Shaping a helical minibinder against the restriction endonuclease BglII

This site on the restriction endonuclease BglII posed a problem of mixed chemistry. Its strands exposed nonpolar side chains, while the adjoining helices and loops set acidic and basic groups close together. A 63-residue minibinder had to meet both surfaces with a pair of helices.

Target sequence: MNIYDLEDKYFLHEEFHGHSIFKNDFPDAYNELYKLLDSFELLKSEIITPGGRKSPIAQKFDDALYSIGWEEKQFRIEMNIDGSEVETPTHQIDYYKNRVGVELEWNNKDPFFDRDLNNFRLLHSIKALSVGVIVTRATELQEIFNELGKGSSYGASTTHINKLMPKIHGGGAGTCPLFIIGIKKSCYVEDV

Starting binder sequence: DKELLKEYLKTHNALMAQMDELLEKYPDLDDEEEYEKYEKALRKISKKANAKLDELERRMREQ

Here is the predicted structure of the unmutated complex.
Amino acid sequence: MNIYDLEDKYFLHEEFHGHSIFKNDFPDAYNELYKLLDSFELLKSEIITPGGRKSPIAQKFDDALYSIGWEEKQFRIEMNIDGSEVETPTHQIDYYKNRVGVELEWNNKDPFFDRDLNNFRLLHSIKALSVGVIVTRATELQEIFNELGKGSSYGASTTHINKLMPKIHGGGAGTCPLFIIGIKKSCYVEDV
Amino acid sequence: DKELLKEYLKTHNALMAQMDELLEKYPDLDDEEEYEKYEKALRKISKKANAKLDELERRMREQ
């Protein structure tokens, strides 16, 4: 299974050999994500339905991954040196398995990418993470949202590939191996 | 080295806190002018923090 065989459906990018490390060192997690991505469809009914507490897209990822051992994983790092204490906020990774972390950024504000990247570099530096994966929208999906009258719900300040890439190129995750996946228009299906 | 890691965590925490402060300072990111001011400020604090984190990581590798 090779996620690059799905490039008609996804924008794909890697830093520091993130794809090859993921595929070769974590093959079970890699193949599980492949199966999800291969079967994934973005349905018109999912876009036009008024919002609930969780997006239908996030629910698909939850249903596919949590039942097979991926966890919503929380980290908190504490140090105490002779009464001097430092601790991080609690950090969360949406889908964590065997030092692979996957963050799904469907429709959040722009700084969520900065937080994802800096969390990845922290966890990588302490060997809690070997590969950071971000799944988000390819910027071209805005065309579909505009056509459906949802353009304001998915505005320019929200998370998509064109917002993410400059932050990666600016070194936001340090040397953490990264694999970036952007959901393209070809995933879109008019089910209604 | 615990002192380098301690400085790393403090730098990381400061960046997280600064991001939170920017979101409070710019409450209407749907306004294009406000978004541009926010984005410019975010890029500045991220660049500074990332440069410091890069240097600390280099020193930690040399230990």

All structures and effects on binding were computed by modelling, and none was measured. Each design mutated the parent sequence, meaning the best binder so far, and replaced it only if predicted to bind better.

The first design changed binder histidine 12 to phenylalanine. The histidine had hydrogen-bonded to target His91 and touched Asn118 and Leu122. With this mutation, predicted affinity decreased. Phenylalanine kept those neighbours but could not form the hydrogen bond, a plausible source of the loss.

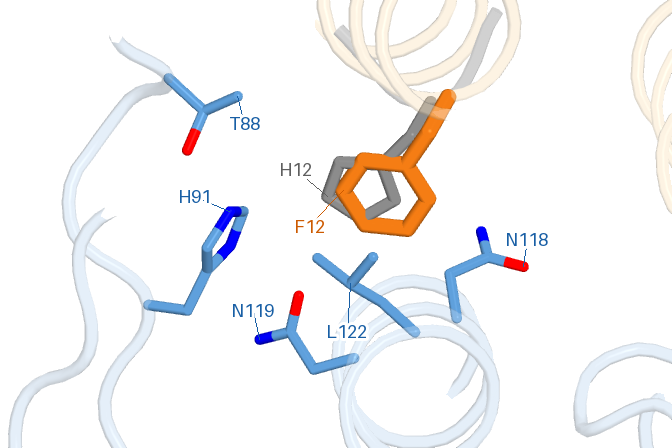
Histidine 12 (gray) to phenylalanine (orange), with target His91, Asn118 and Leu122 in blue. In every panel, a dashed line is a polar contact in that particular model; the text follows the consensus of the predictions, so the two can differ.

The next design combined glutamate 3 to tryptophan with leucine 9 to lysine. Glu3 had grazed target Ile81, whereas Leu9 had rested against Ile77, Met79 and Val86. The variant was predicted to lose much affinity. Trp3 found no steady partner, and Lys9 lost Val86. A charge on this nonpolar patch was probably costly, although the mutations were not separated.

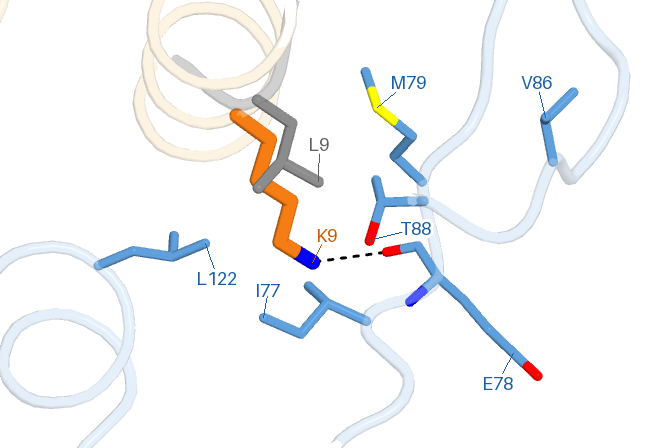
Leucine 9 to lysine, with target Ile77, Met79 and Val86.

Lysine 6 to phenylalanine replaced a side chain that touched target Ile81 and Val86 and hydrogen-bonded to Ser84. Modelled binding held about level. The ring spread across Met79, Ile81, Ser84, Glu85 and Val86, and this broader contact may only have repaid the lost hydrogen bond.

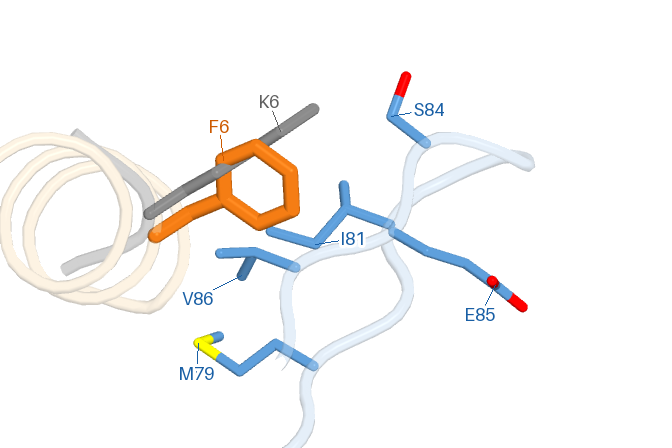
Lysine 6 to phenylalanine, with target Met79, Ile81, Ser84 and Val86.

Lysine 6 to leucine, at the same strand contact, came with asparagine 13 to lysine, where the amide had bonded to the backbone of target Glu87. The variant was expected to bind more weakly. Lys13 kept that bond, but Leu6 made none to Ser84, and binder His12 lost its bond to target His91. Either mutation could have been responsible.

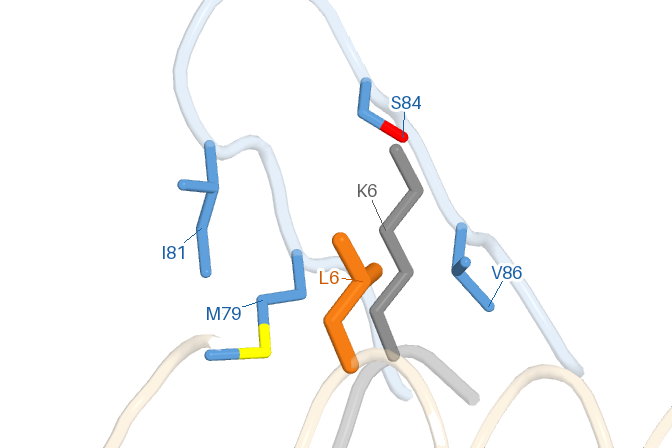
Lysine 6 to leucine, with target Ile81, Ser84 and Val86.

Lysine 6 to serine was paired with glutamate 57 to serine, altering both the strand contact and a salt bridge to target Arg121. Computed binding went down. Ser6 scarcely reached the strands, while Ser57 hydrogen-bonded to target Ser125, apparently too little return for the packing and charge pairing surrendered.

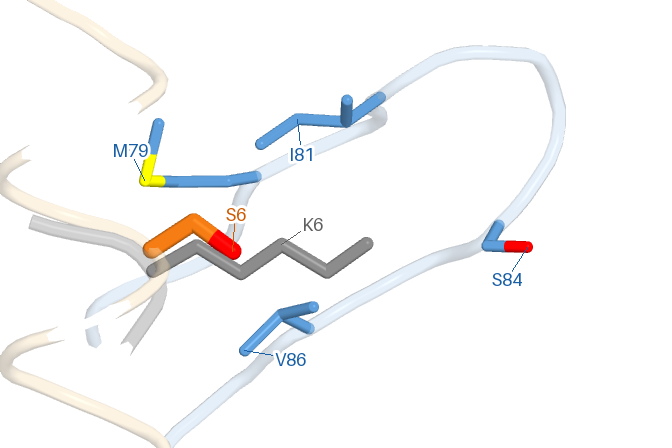
Lysine 6 to serine, with target Met79, Ile81 and Val86.

Methionine 19 to leucine altered a residue lying against target Asp114. The mutation left predicted affinity about unchanged. Leucine kept that contact, and gains and losses elsewhere seemed to cancel.

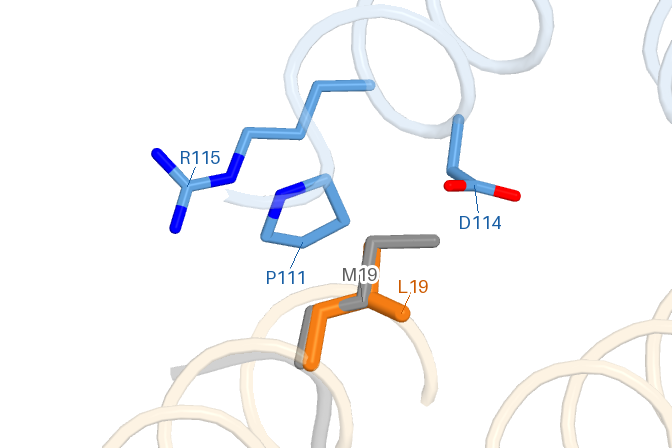
Methionine 19 to leucine, with target Pro111, Asp114 and Arg115.

Leucine 9 to arginine and leucine 15 to serine replaced residues touching the target's nonpolar strand patch and Asn118, respectively. With both present, predicted affinity decreased sharply. The binder could not be placed reliably, so no new contacts could be read. Charge at position 9 was again a suspect, though Ser15 may have contributed.

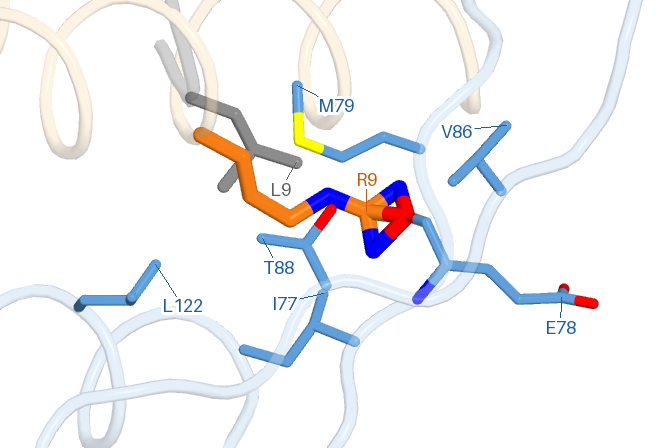
Leucine 9 to arginine, with target Ile77, Met79 and Val86.

Histidine 12 to phenylalanine was then combined with leucine 23 to aspartate. His12 had bonded to target His91, and Leu23 had touched Pro111. The variant gained predicted affinity and became the parent sequence. Phe12 lay against target Asn118 and Leu122, and Asp23 formed a salt bridge with Arg115. Because Phe12 alone had been unfavorable, the gain pointed to the aspartate and its new charge pair.

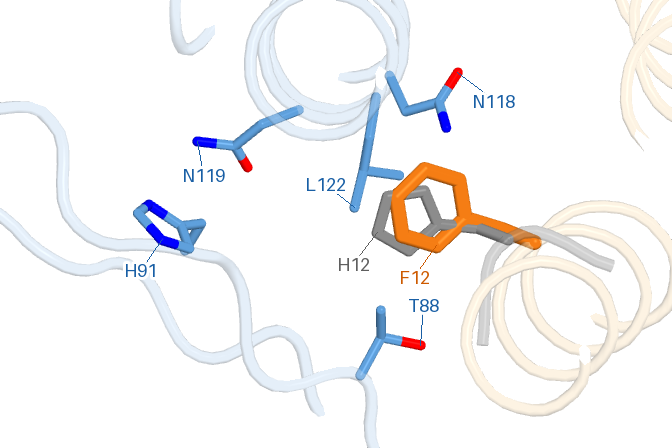
Histidine 12 to phenylalanine, with target His91, Asn118 and Leu122.

Leucine 5 to tyrosine came with tyrosine 35 to glutamine. Leu5 had touched target Met79, and Tyr35 had hydrogen-bonded to Asp110 and Lys163. Modelled binding worsened greatly. Tyr5 added contacts with target Ile126 and Ser125, while Gln35 bonded to Ser157 in place of the former partners. Losing those partners may have mattered, but neither mutation was tried alone.

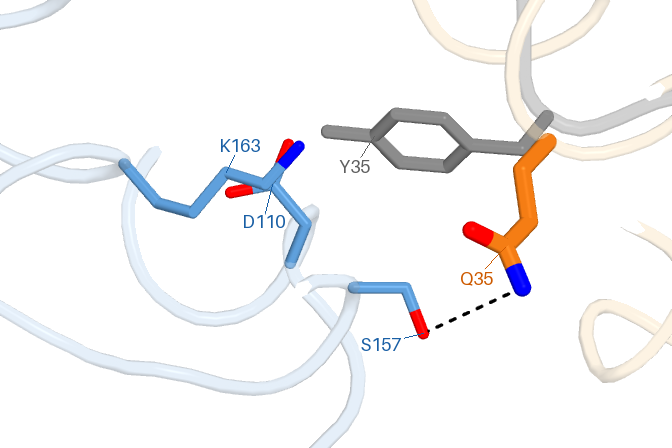
Tyrosine 35 to glutamine, with target Asp110, Ser157 and Lys163.

Leucine 53 to tyrosine enlarged a residue resting on target Arg121. The variant was expected to bind more weakly than the parent sequence. Tyrosine retained Arg121 and added a hydrogen bond to Asn118, so the contacts offered no clear explanation.

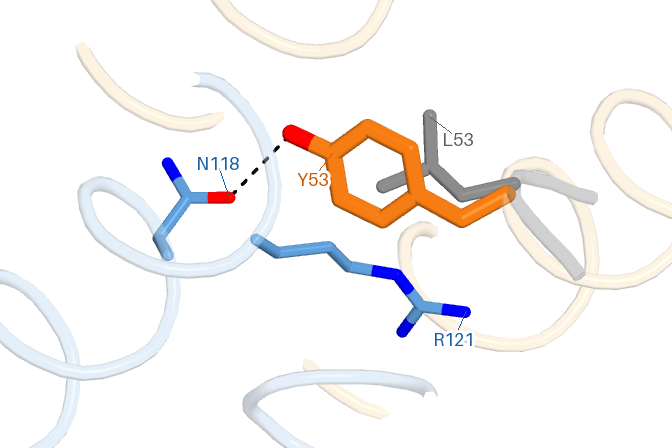
Leucine 53 to tyrosine, with target Asn118 and Arg121.

Lysine 6 to phenylalanine recurred in the current parent sequence, where the lysine touched only target Ile81. Predicted binding went up, and the mutation was carried forward. The ring again covered Met79, Ile81, Ser84, Glu85 and Val86. The lysine had already lost its bond to Ser84, so the same packing probably now came at a smaller price.

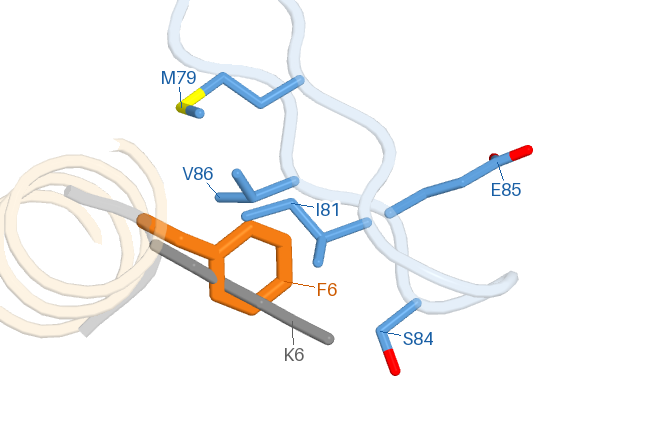
Lysine 6 to phenylalanine, with target Met79, Ile81, Ser84 and Val86.

Tyrosine 35 to phenylalanine accompanied leucine 42 to methionine. The tyrosine had bonded to target Asp110 and Lys163, and the leucine had touched Pro111 and Asp114. The pair compromised predicted affinity. Phe35 merely leaned on Lys163, and Met42 kept only Asp114. The missing hydroxyl, the lost proline contact or both could have accounted for the decline.

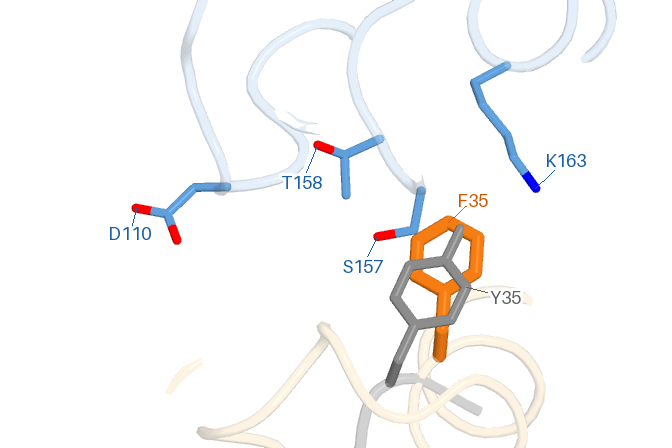
Tyrosine 35 to phenylalanine, with target Asp110, Ser157 and Lys163.

Tyrosine 35 to lysine changed that partner of target Asp110 and Lys163 by itself. With this mutation, computed affinity decreased. Lys35 still touched Ser157, but lost the hydrogen bonds and brought positive charge near Lys163. A neutral hydroxyl, able to donate and accept hydrogen bonds, seemed better suited to lie between opposite charges.

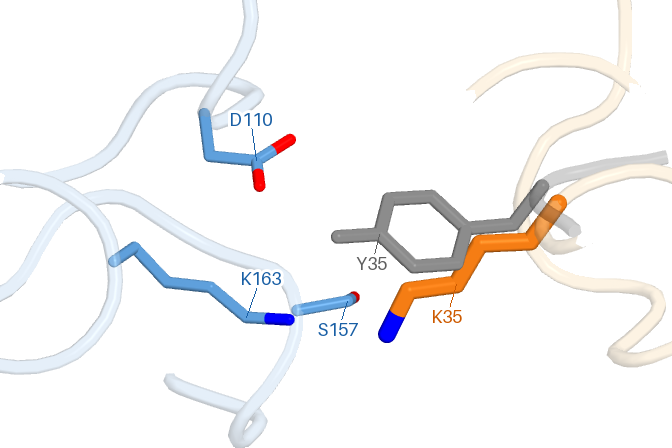
Tyrosine 35 to lysine, with target Asp110, Ser157 and Lys163.

Methionine 19 to leucine was next joined by aspartate 54 to leucine. Met19 had touched target Asp114 and Arg115, and Asp54 had paired with Arg121. The variant was predicted to lose affinity. Both leucines made only glancing contacts. Since Leu19 had been tolerated earlier, albeit in another parent sequence, the lost salt bridge was the likelier cause.

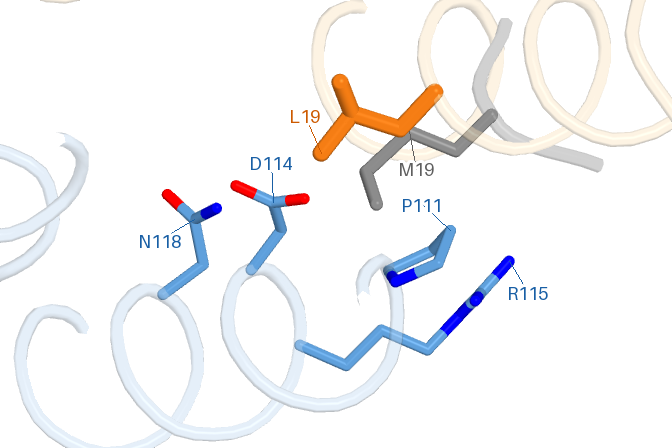
Methionine 19 to leucine, with target Asp114, Arg115 and Asn118.

Tyrosine 38 to histidine exchanged the ring lying against target Pro111. Modelled binding improved, and this design became the parent sequence. Histidine touched the same proline and no other contact changed, leaving the gain unexplained.

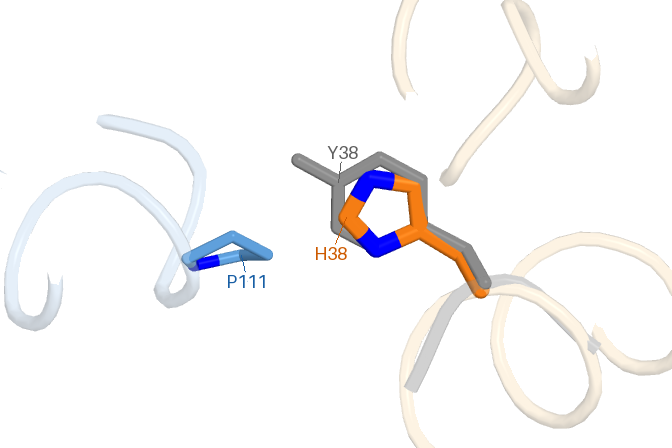
Tyrosine 38 to histidine, with target Pro111.

Glutamate 3 to histidine was combined with methionine 19 to glutamate. Glu3 had brushed target Ile81, and Met19 had lain along Arg115. The variant was expected to bind more weakly. His3 settled against Ile81 and Glu19 formed a salt bridge with Arg115, but binder Leu5 lost target Ile126 and binder Tyr8 lost its bond to Ser125. Another acid may have crowded binder Asp20 and Asp23, although the histidine's share was unknown.

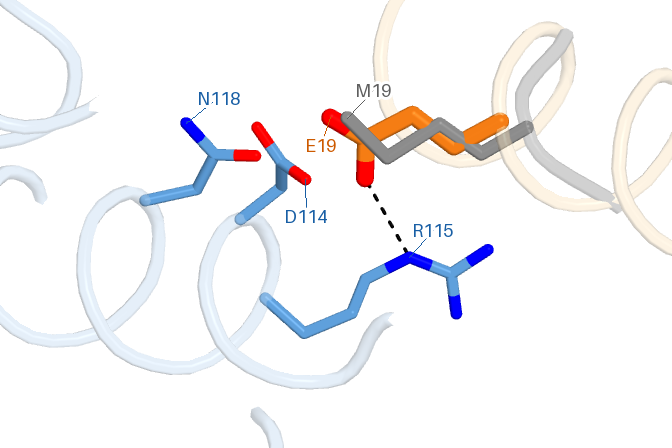
Methionine 19 to glutamate, with target Asp114, Arg115 and Asn118.

Serine 46 to arginine lengthened a residue that hardly reached target Asp114. Predicted binding went down steeply. Arginine paired with Asp114 but also approached target Lys167, and binder Leu42 lost its contact with Pro111. Repulsion and disturbed packing probably outweighed the salt bridge.

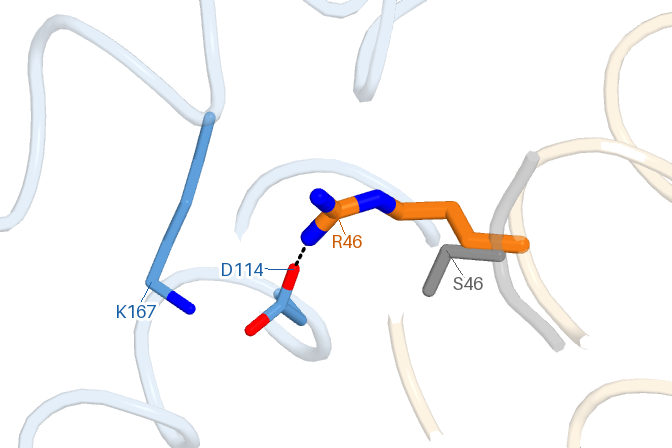
Serine 46 to arginine, with target Asp114 and Lys167.

Leucine 9 to lysine, now alone, replaced the side chain seated on target Ile77, Met79 and Val86. The mutation compromised predicted affinity. Lysine bonded to the backbone of target Glu78 but lost Val86, and binder Lys2 and Leu5 both left Met79. The patch appeared to prefer a hydrocarbon partner even when a polar bond was available.

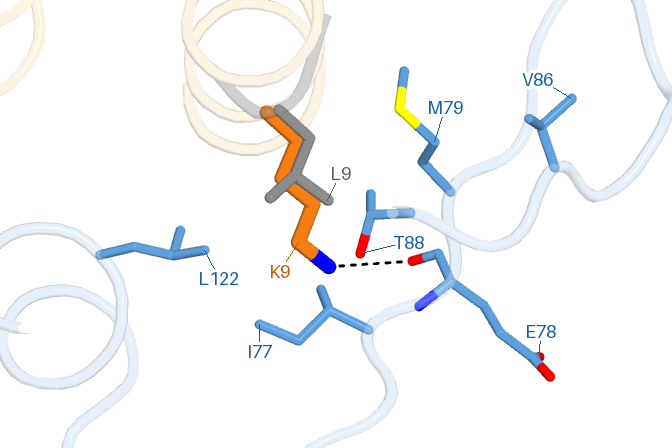
Leucine 9 to lysine, with target Ile77, Glu78, Met79 and Val86.

The best design overall carried lysine 6 to phenylalanine, histidine 12 to phenylalanine, leucine 23 to aspartate and tyrosine 38 to histidine. It was predicted to bind far better than the starting binder, with a confidently modelled interface.

Final binder sequence: DKELLFEYLKTFNALMAQMDELDEKYPDLDDEEEYEKHEKALRKISKKANAKLDELERRMREQ

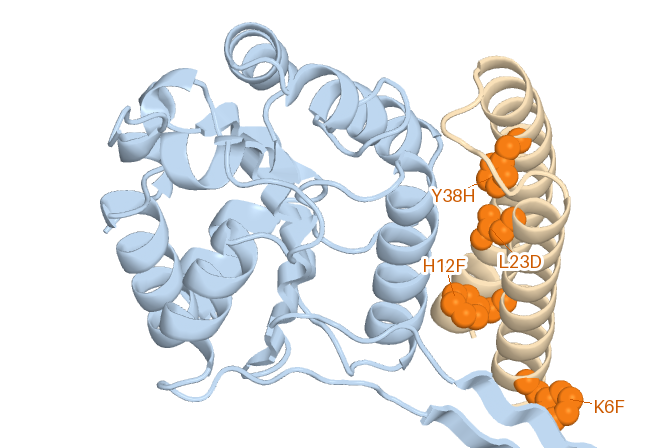
The final complex, with the target pale blue, the binder pale orange and the mutated side chains as orange spheres.

On the target's strands, the predictions favored nonpolar cover, with binder Phe6 and Leu9 spanning Ile77, Met79, Ile81 and Val86. On its helices they favored acids facing arginines, with binder Asp20 and Asp23 at Arg115, and binder Asp54 and Glu57 at Arg121. They also favored tyrosine at binder position 35, linking target Asp110 and Lys163, and histidine over tyrosine at position 38, beside target Pro111. Binder Phe12 was carried along without evidence of a benefit of its own.

The predictions argued against positive charge at binder positions 9, 35 and 46, and against tyrosine at position 53. An added hydrogen bond or salt bridge did not reliably raise predicted affinity, probably because a polar group on this closely charged surface had to suit its neighbours as well as its partner.